Tuning a minibinder against a Parabacteroides BACON domain protein

The target is a BACON domain-containing protein from Parabacteroides, or possibly one domain of it: MKKLHIFLIVLPLLLSPACHKVDYTTVGSFKFEKEVINLDSRQQEVEVKANRDHWQMAVGDENGNRVEGDTINMKWYTLIKKDKGASLLIKVSSNNGEERSFAIGFRSSDLYIGMIVNQKGIE

The starting design is a 68-residue minibinder: NGNGSPEERKAAKERFEKALDRFAADPRSRKLYEELKEALDDAQKAHGPNDKEILLVRAMTFFLLGDQ

Modelled complex:
């Protein structure tokens, strides 16, 4: 039902064959190598390539308000636009509690995609 | 960590889904966006800060009406 609307925004990327995910010659597409990132509980960094370098990102703060920029520093994660936008660096702190997650919204021109980052806890 | 009972979580999710359907049908409407934002806030209170669907919809809506 409402997952269908989320799927309509994200679904074209999920339906692409694996070889489409690396096709950087496709005009009018916007995607990252992965849009679902699953991390263990350790402090760690992951870098994810995008298929274009002119994009914006935003996350929600604890009150649901938009936070945006080329570097975003939050309580337990940091996002950095790398190589003039060719990739996104995601840094997370150690998680000594329950599983936690955040989502990132992206825009490039009139294309919109999202990414979800899940980090396991120790429980 | 949500504060809602099972009944409250179900009701909040249904309201959020209805608001999302309405906004998706008319995504230039500031009024429908504001209604969706309120429904997202209510649903997050009931379901907790880590509901993946709520997080993703909120993050993507930052740009759907959006000025940067």
């Amino acid at each position: 039902m409402k997952k269908l609307h989320i799927f309509l925004i994200v679904l074209p990327l999920l339906l692409s064959p694996a070889c489409h995910k690396v096709d950087y010659t496709t005009v009018g597409s916007f995607k990252f190598e992965k849009e679902v990132i699953n991390l263990d509980s350790r402090q760690q960094e992951v870098e994810v390539k995008a298929n274009r370098d002119h994009w914006q990102m935003a996350v929600g703060d604890e009150n649901g308000n938009r936070v945006e920029g080329d570097t975003i520093n939050m309580k337990w994660y940091t996002l950095i636009k790398k190589d003039k936008g060719a990739s996104l660096l995601i840094k997370v702190s150690s998680n000594n509690g329950e599983e936690r997650s955040f989502a990132i919204g992206f825009r490039s021109s009139d294309l919109y995609i999202g990414m979800i980052v899940n980090q396991k806890g120790i429980e | 960590n949500g504060n809602g009972s099972p009944e409250e979580r179900k009701a909040a999710k249904e309201r959020f889904e209805k608001a999302l359907d309405r906004f998706a049908a008319d995504p230039r409407s500031r009024k429908l966006y504001e209604e969706l934002k309120e429904a997202l806030d209510d649903a997050q209170k009931a379901h907790g800060p880590n509901d993946k669907e709520i997080l993703l919809v909120r993050a993507m809506t930052f740009f759907l009406l959006g000025d940067q």

The site lies mostly on the target's strands, where small residues such as Ala58, Gly60, Ala103, Gly105 and Gly114 sit among the larger Arg66, Arg107, Tyr112 and Ile116. The binder lays its third helix across this surface, while its first helix meets the target's N-terminal stretch. All structures and binding effects here are computed, with no experiment behind them. Each variant carries one or more mutations to the running best, which at first is the starting binder.

The first variant puts phenylalanine in place of Met60 and is predicted to bind about as well. This third-helix methionine touches the target's Val10, Tyr112, Ile113 and Gly114. The ring keeps all but Val10, while the binder shifts and its Leu55 leaves target Ile116. Methionine stays.

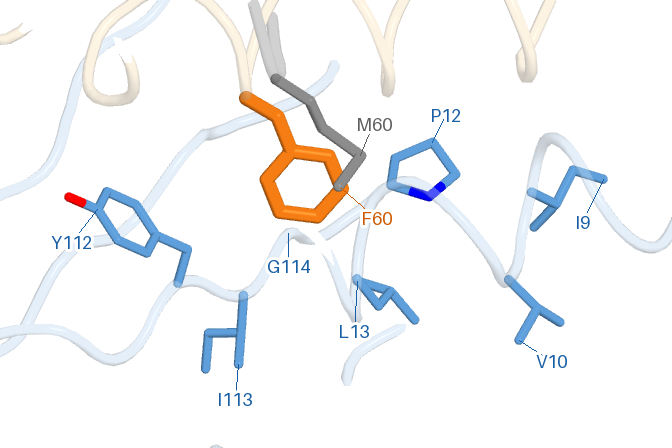
Phenylalanine (orange) in place of Met60 (gray), with target residues including Val10, Tyr112 and Ile113 in blue. Here and below, any dashes link polar atoms that lie close in one sampled model; the text counts only contacts that most of the models share.

Aspartate in place of Glu17, in the first helix, is predicted to be harmless. The shorter acid loses touch with target Lys2 as the binder moves, which suggests that contact is worth little. With no gain, the mutation is not kept.

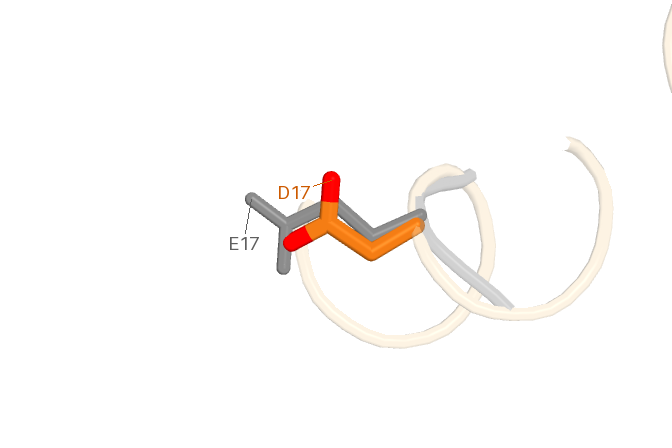
Aspartate in place of Glu17, with the old binder overlaid on the new pose and no target residue near enough to draw.

With asparagine in place of Asp67 and serine in place of Gln68, the modelled interaction is about the same. Neither original tail residue has a lasting target contact. The asparagine only grazes target Arg66 and Arg107, and the serine remains free.

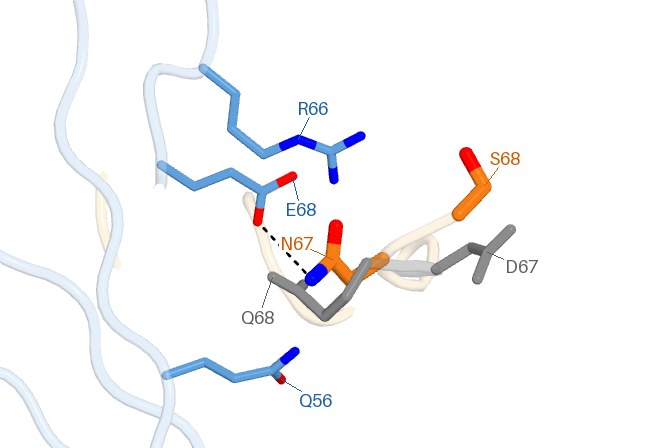
Asparagine in place of Asp67 and serine in place of Gln68, near target Gln56, Arg66 and Glu68.

Glutamate in place of Asp67 also leaves predicted binding essentially unchanged. It carries the same charge on a longer side chain but still finds no steady partner.

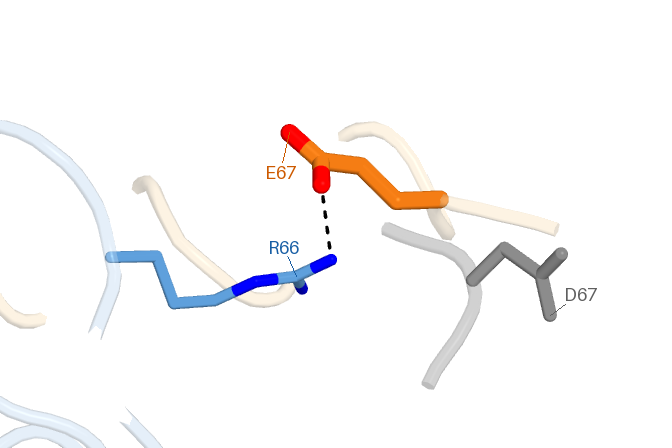
Glutamate in place of Asp67, near target Arg66.

Proline in place of Leu64 is predicted to be neutral. Both residues rest against target Tyr112. Proline usually disrupts a helix, but may be tolerated this near the end of the third one.

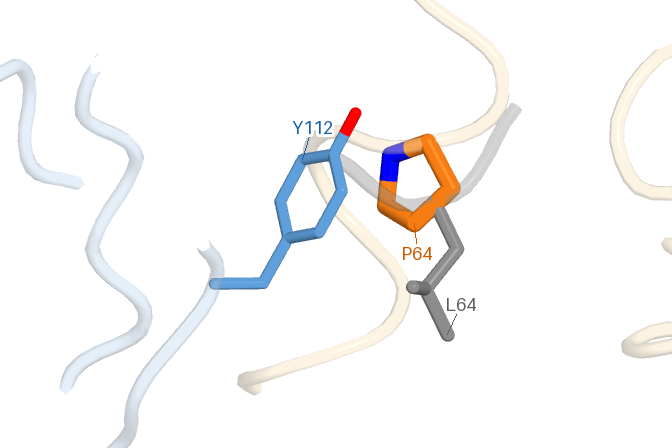
Proline in place of Leu64, beside target Tyr112.

Valine in place of Leu55 is predicted to weaken binding. From early in the third helix, leucine reaches target Ser101 and Ile116, whereas the shorter valine meets target Ala103. The binder shifts, and its loop residue Asn50 loses its hydrogen bonds to the backbone of target Glu99 and Ser101. Leucine's reach may help seat this end of the helix.

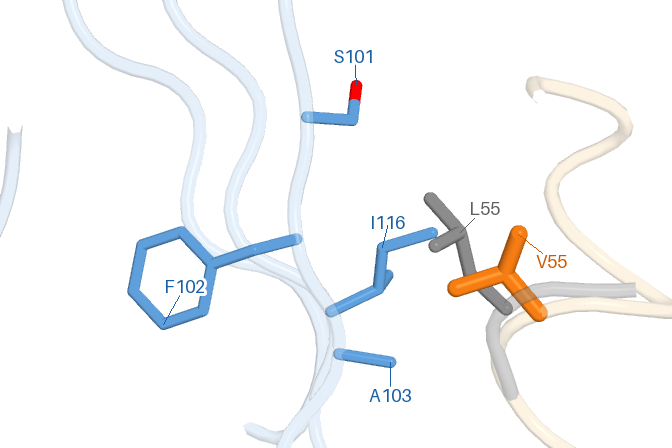
Valine in place of Leu55, with target Ser101, Ala103 and Ile116.

A variant with arginine in place of Lys52 and alanine in place of Leu55 is predicted to bind worse. Arginine keeps lysine's contact with target Ile116, adding a salt bridge to target Glu99 and hydrogen bonds to target Ser101 and Asn118. Alanine, however, only brushes target Ala103, and the repositioned binder's Leu64 leaves target Tyr112. Losing leucine's bulk plausibly outweighs the polar gains, though neither mutation is tested alone.

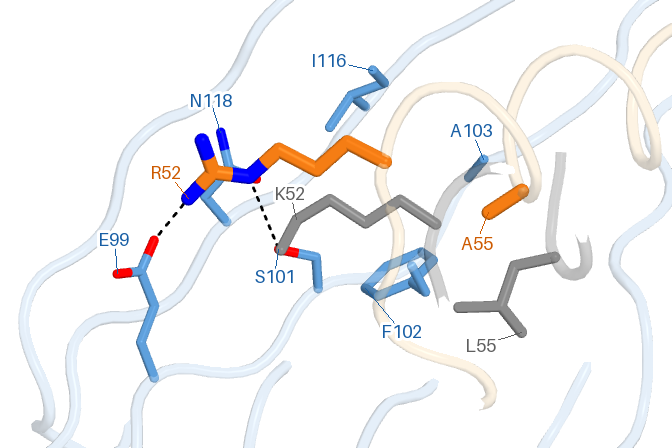
Arginine in place of Lys52 and alanine in place of Leu55, with target Glu99, Ser101, Ala103, Ile116 and Asn118.

Tyrosine in place of Leu64 makes little difference to predicted binding. The ring keeps target Tyr112 and also reaches target Phe7, Leu11 and Leu15, while a shift brings binder Phe62 against target Gly64. More contact does not automatically help, and the starting design remains the running best.

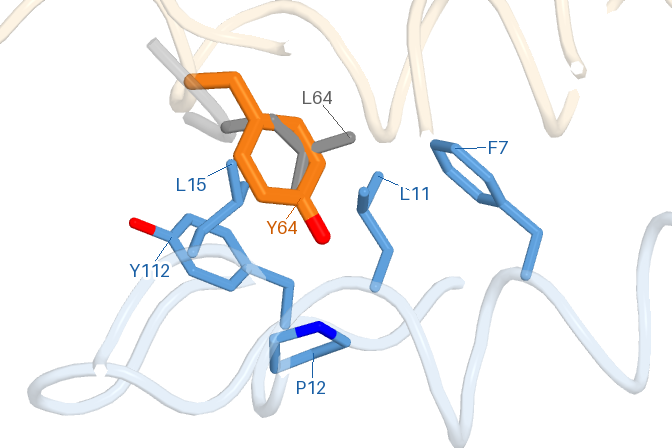
Tyrosine in place of Leu64, among target Phe7, Leu11, Leu15 and Tyr112.

Threonine in place of Asn50, together with arginine in place of Leu55, is predicted to destabilize the complex severely. The binder can no longer be placed reliably, so its new contacts are unknown. Removing asparagine's hydrogen bonds to the target backbone could be responsible, as could putting a charge where leucine meets target Ile116.

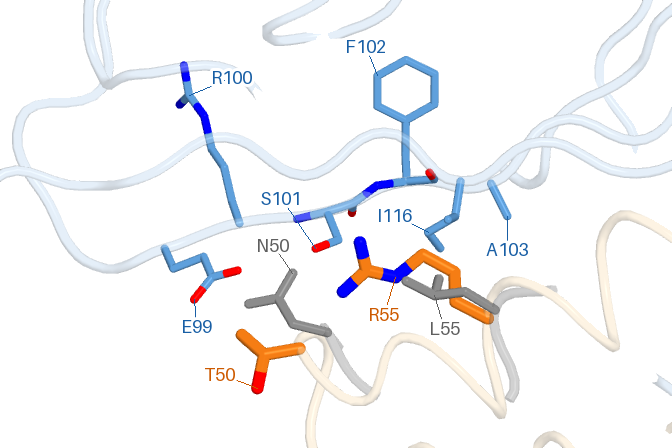
Threonine in place of Asn50 and arginine in place of Leu55, overlaid on the earlier pose near target Glu99, Ser101 and Ile116.

With methionine in place of Leu64, the modelled interaction gets stronger. Target Tyr112 is still the partner, but the binder settles differently, and Lys37 in its second helix gains a hydrogen bond to the backbone of target Asn63. The flexible, unbranched methionine may permit that adjustment. This variant becomes the running best.

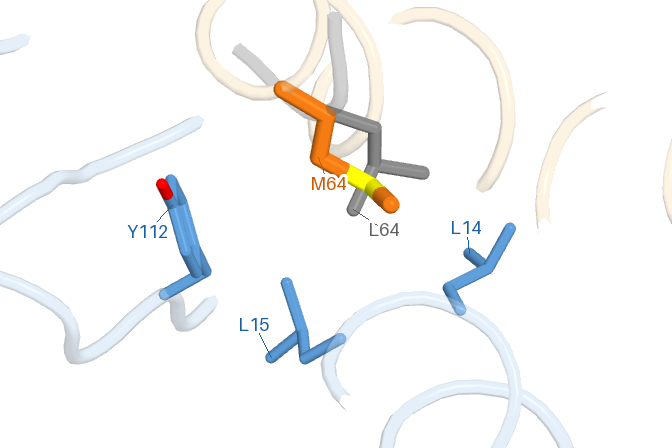
Methionine in place of Leu64, with target Leu14, Leu15 and Tyr112.

Glycine in place of Ala24 and leucine in place of Arg58 are together predicted to be very harmful. Position 24 has no steady target contact in either form, and leucine lacks arginine's contact with target Gly64. The binder moves, losing the Lys37 hydrogen bond, its Met60 contact with target Gly114, and a salt bridge that the running best makes from Lys52 to target Glu99. Glycine may also loosen the first helix, so either mutation could be at fault.

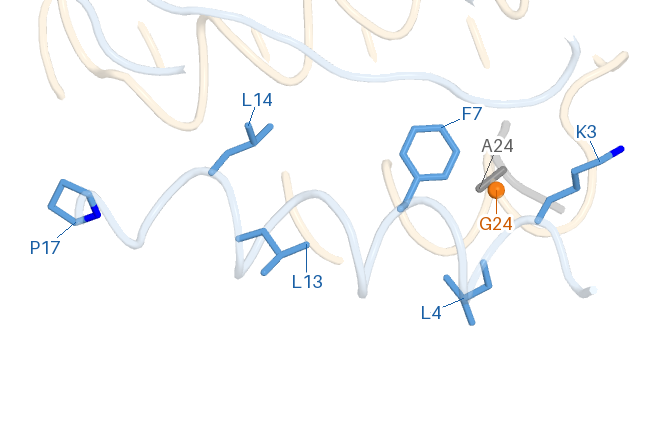
Glycine in place of Ala24, with target residues including Leu4, Phe7 and Leu14.

Glutamate in place of Ala59 is predicted to weaken binding greatly. The alanine sits mid-helix, directly against target Ala103 and Ile104, and the variant has no dependable bound arrangement. There is probably neither room for a long side chain here nor a partner for a buried charge.

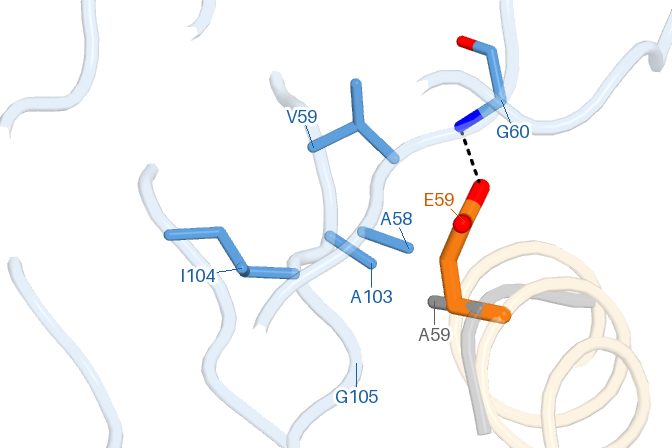
Glutamate in place of Ala59, with target residues including Ala58, Ala103 and Ile104.

The variant with threonine in place of Val57 and methionine in place of Phe63 is predicted to bind better. Position 57 makes no steady target contact before or after. Methionine keeps the ring's contacts with target Ala58, Gly105, Phe106, Arg107 and Tyr112, but not Gln56 or Met57. As the binder shifts, its Met60 trades target Gly114 for Tyr112, and its Lys52 salt bridge opens. A flexible chain may fit this patch better, but the credit cannot be divided, and both mutations enter the running best.

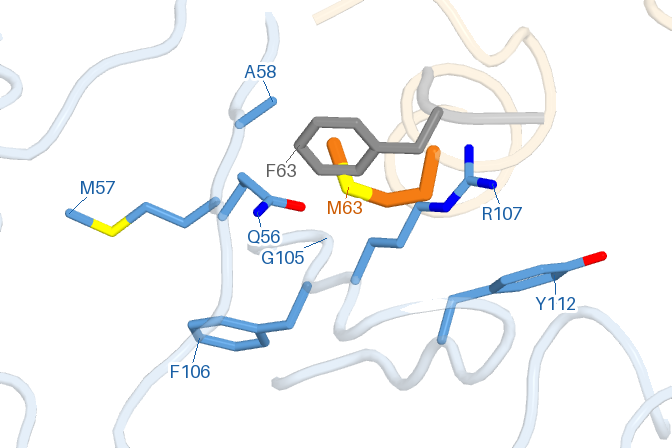
Methionine in place of Phe63, with target residues including Ala58, Gly105, Arg107 and Tyr112.

With aspartate in place of Glu53 and tyrosine in place of Phe62, the modelled interaction gets much weaker. Neither acid holds a target contact at this stage. Phenylalanine lies across target Ala58, Val59, Gly60, Asn65 and Arg66, with a backbone hydrogen bond to the last. Tyrosine gains target Gly64 but loses Ala58, Asn65 and that bond, and binder Lys37 comes away from target Asn63 through Asn65. The added hydroxyl may displace the ring, although aspartate could also unsettle the helix.

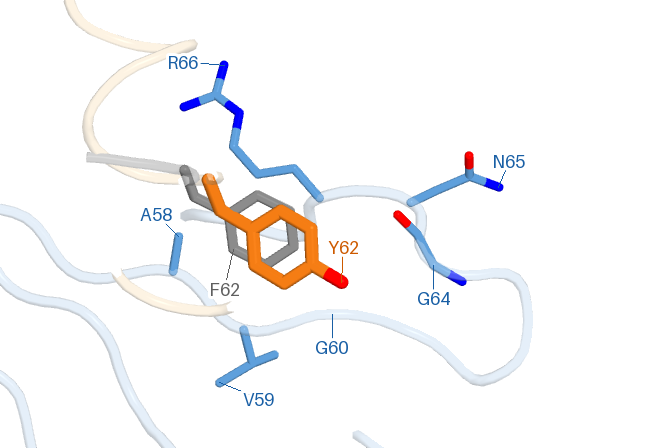
Tyrosine in place of Phe62, with target Ala58 through Gly60 and Gly64 through Arg66.

Leucine in place of Phe62 is predicted to destabilize the complex. Of the ring's partners, leucine touches only target Arg66, the backbone hydrogen bond goes, and binder Lys37 again disengages. Hydrophobicity alone seems insufficient where a flat ring can spread over small target residues.

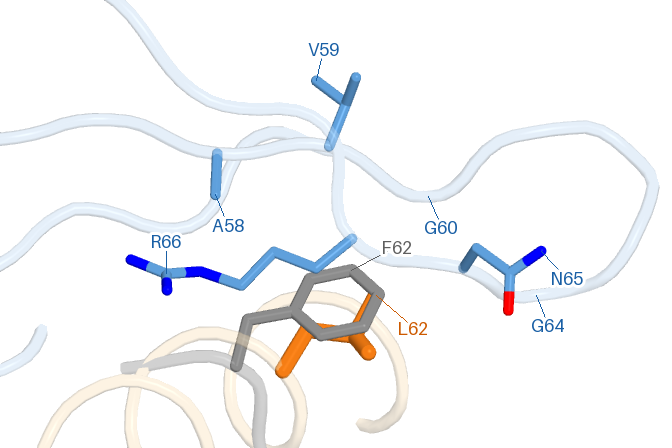
Leucine in place of Phe62, with target residues including Ala58, Gly60 and Arg66.

Glycine in place of Ala59 is predicted to make binding far worse. Without the methyl group, firm contact with target Ala103 and Ile104 fades to a light brush against them and Gly105. The binder shifts and gains contacts, including a hydrogen bond from its Tyr33 to the backbone of target Gly64, but its Lys37 loses hold. Alanine probably both fills a small space and steadies the helix.

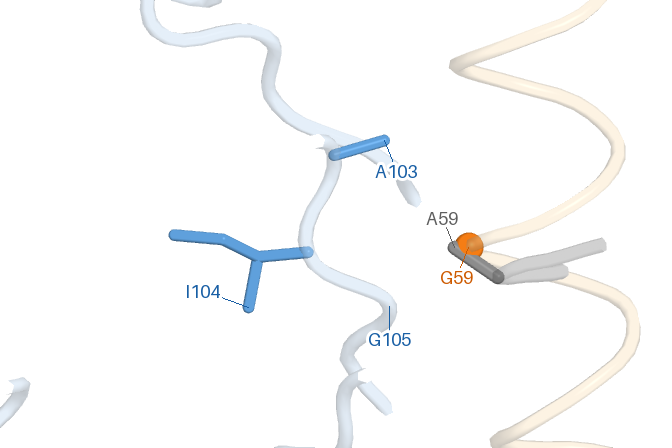
Glycine in place of Ala59, facing target Ala103, Ile104 and Gly105.

Arginine in place of Ala39, in the second helix, is predicted to strengthen binding. Neither residue consistently touches the target, so the contacts do not explain the gain. An effect on the binder's own fold or charge is possible. The arginine joins the running best.

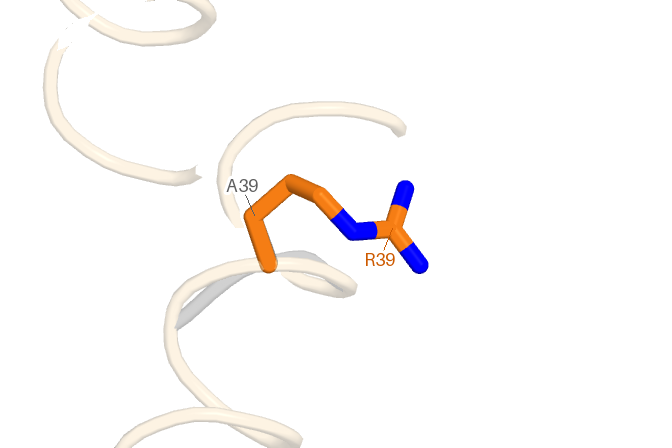
Arginine in place of Ala39, with no target residue near enough to draw.

Methionine in place of Lys52 is predicted to be highly harmful. Both side chains lie against target Ile116, but the binder shifts, and its Lys37 loses target Asn63 and Gly64. Binder Arg30 also moves away from the like-charged target Arg66, apparently to little benefit. Lysine's charge may help orient the binder near target Glu99, even without a steady salt bridge.

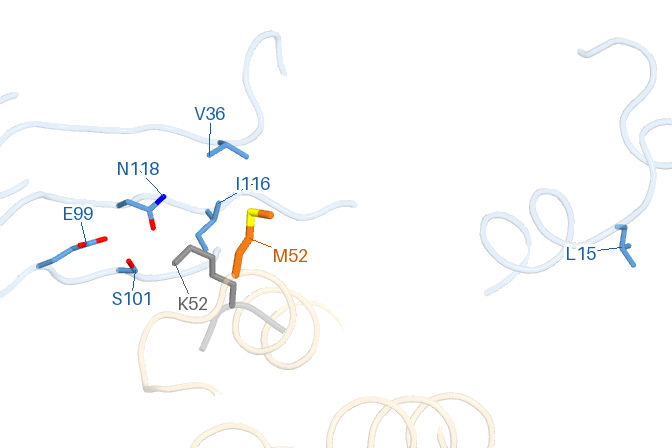
Methionine in place of Lys52, with target residues including Glu99, Ser101 and Ile116.

The best design overall has arginine in place of Ala39, threonine in place of Val57, and methionine in place of both Phe63 and Leu64. It is predicted to bind far better than the start, with a confidently modelled interface. Here binder Met63 also reaches target Gln56 and Met57 and makes a backbone hydrogen bond to target Arg107, which forms a salt bridge with binder Asp67.

Its sequence is: NGNGSPEERKAAKERFEKALDRFAADPRSRKLYEELKERLDDAQKAHGPNDKEILLTRAMTFMMLGDQ

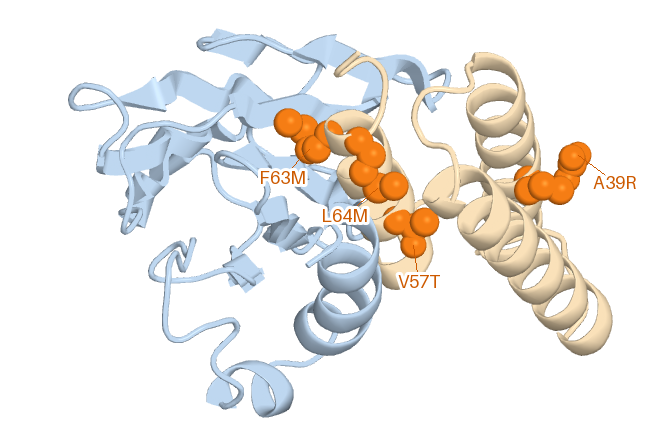
The final complex, with the target pale blue, the binder pale orange and side chains that differ from the start as orange spheres.

Against this target, the predictions favor a helix whose hydrophobic face closely matches the strands. On the binder, that means leucine at 55 to reach target Ile116, alanine at 59 for the close approach to target Ala103, and phenylalanine at 62 to cover target Ala58 through Gly60. Flexible methionine is favored at 64, and at 63 when accompanied by threonine at 57. Around this core, the favored binder keeps Asn50 and Lys37 hydrogen-bonded to the target backbone, a positive lysine at 52, and arginine at 39, outside the interface.

Binder positions 17, 60, 67 and 68 tolerate the substitutions tried. The predictions argue against shortening Leu55, putting glycine or a bulky charged residue at 59, removing the ring at 62, or making 52 hydrophobic. They also caution against chasing extra contacts, since several variants gain new ones with no improvement in predicted binding.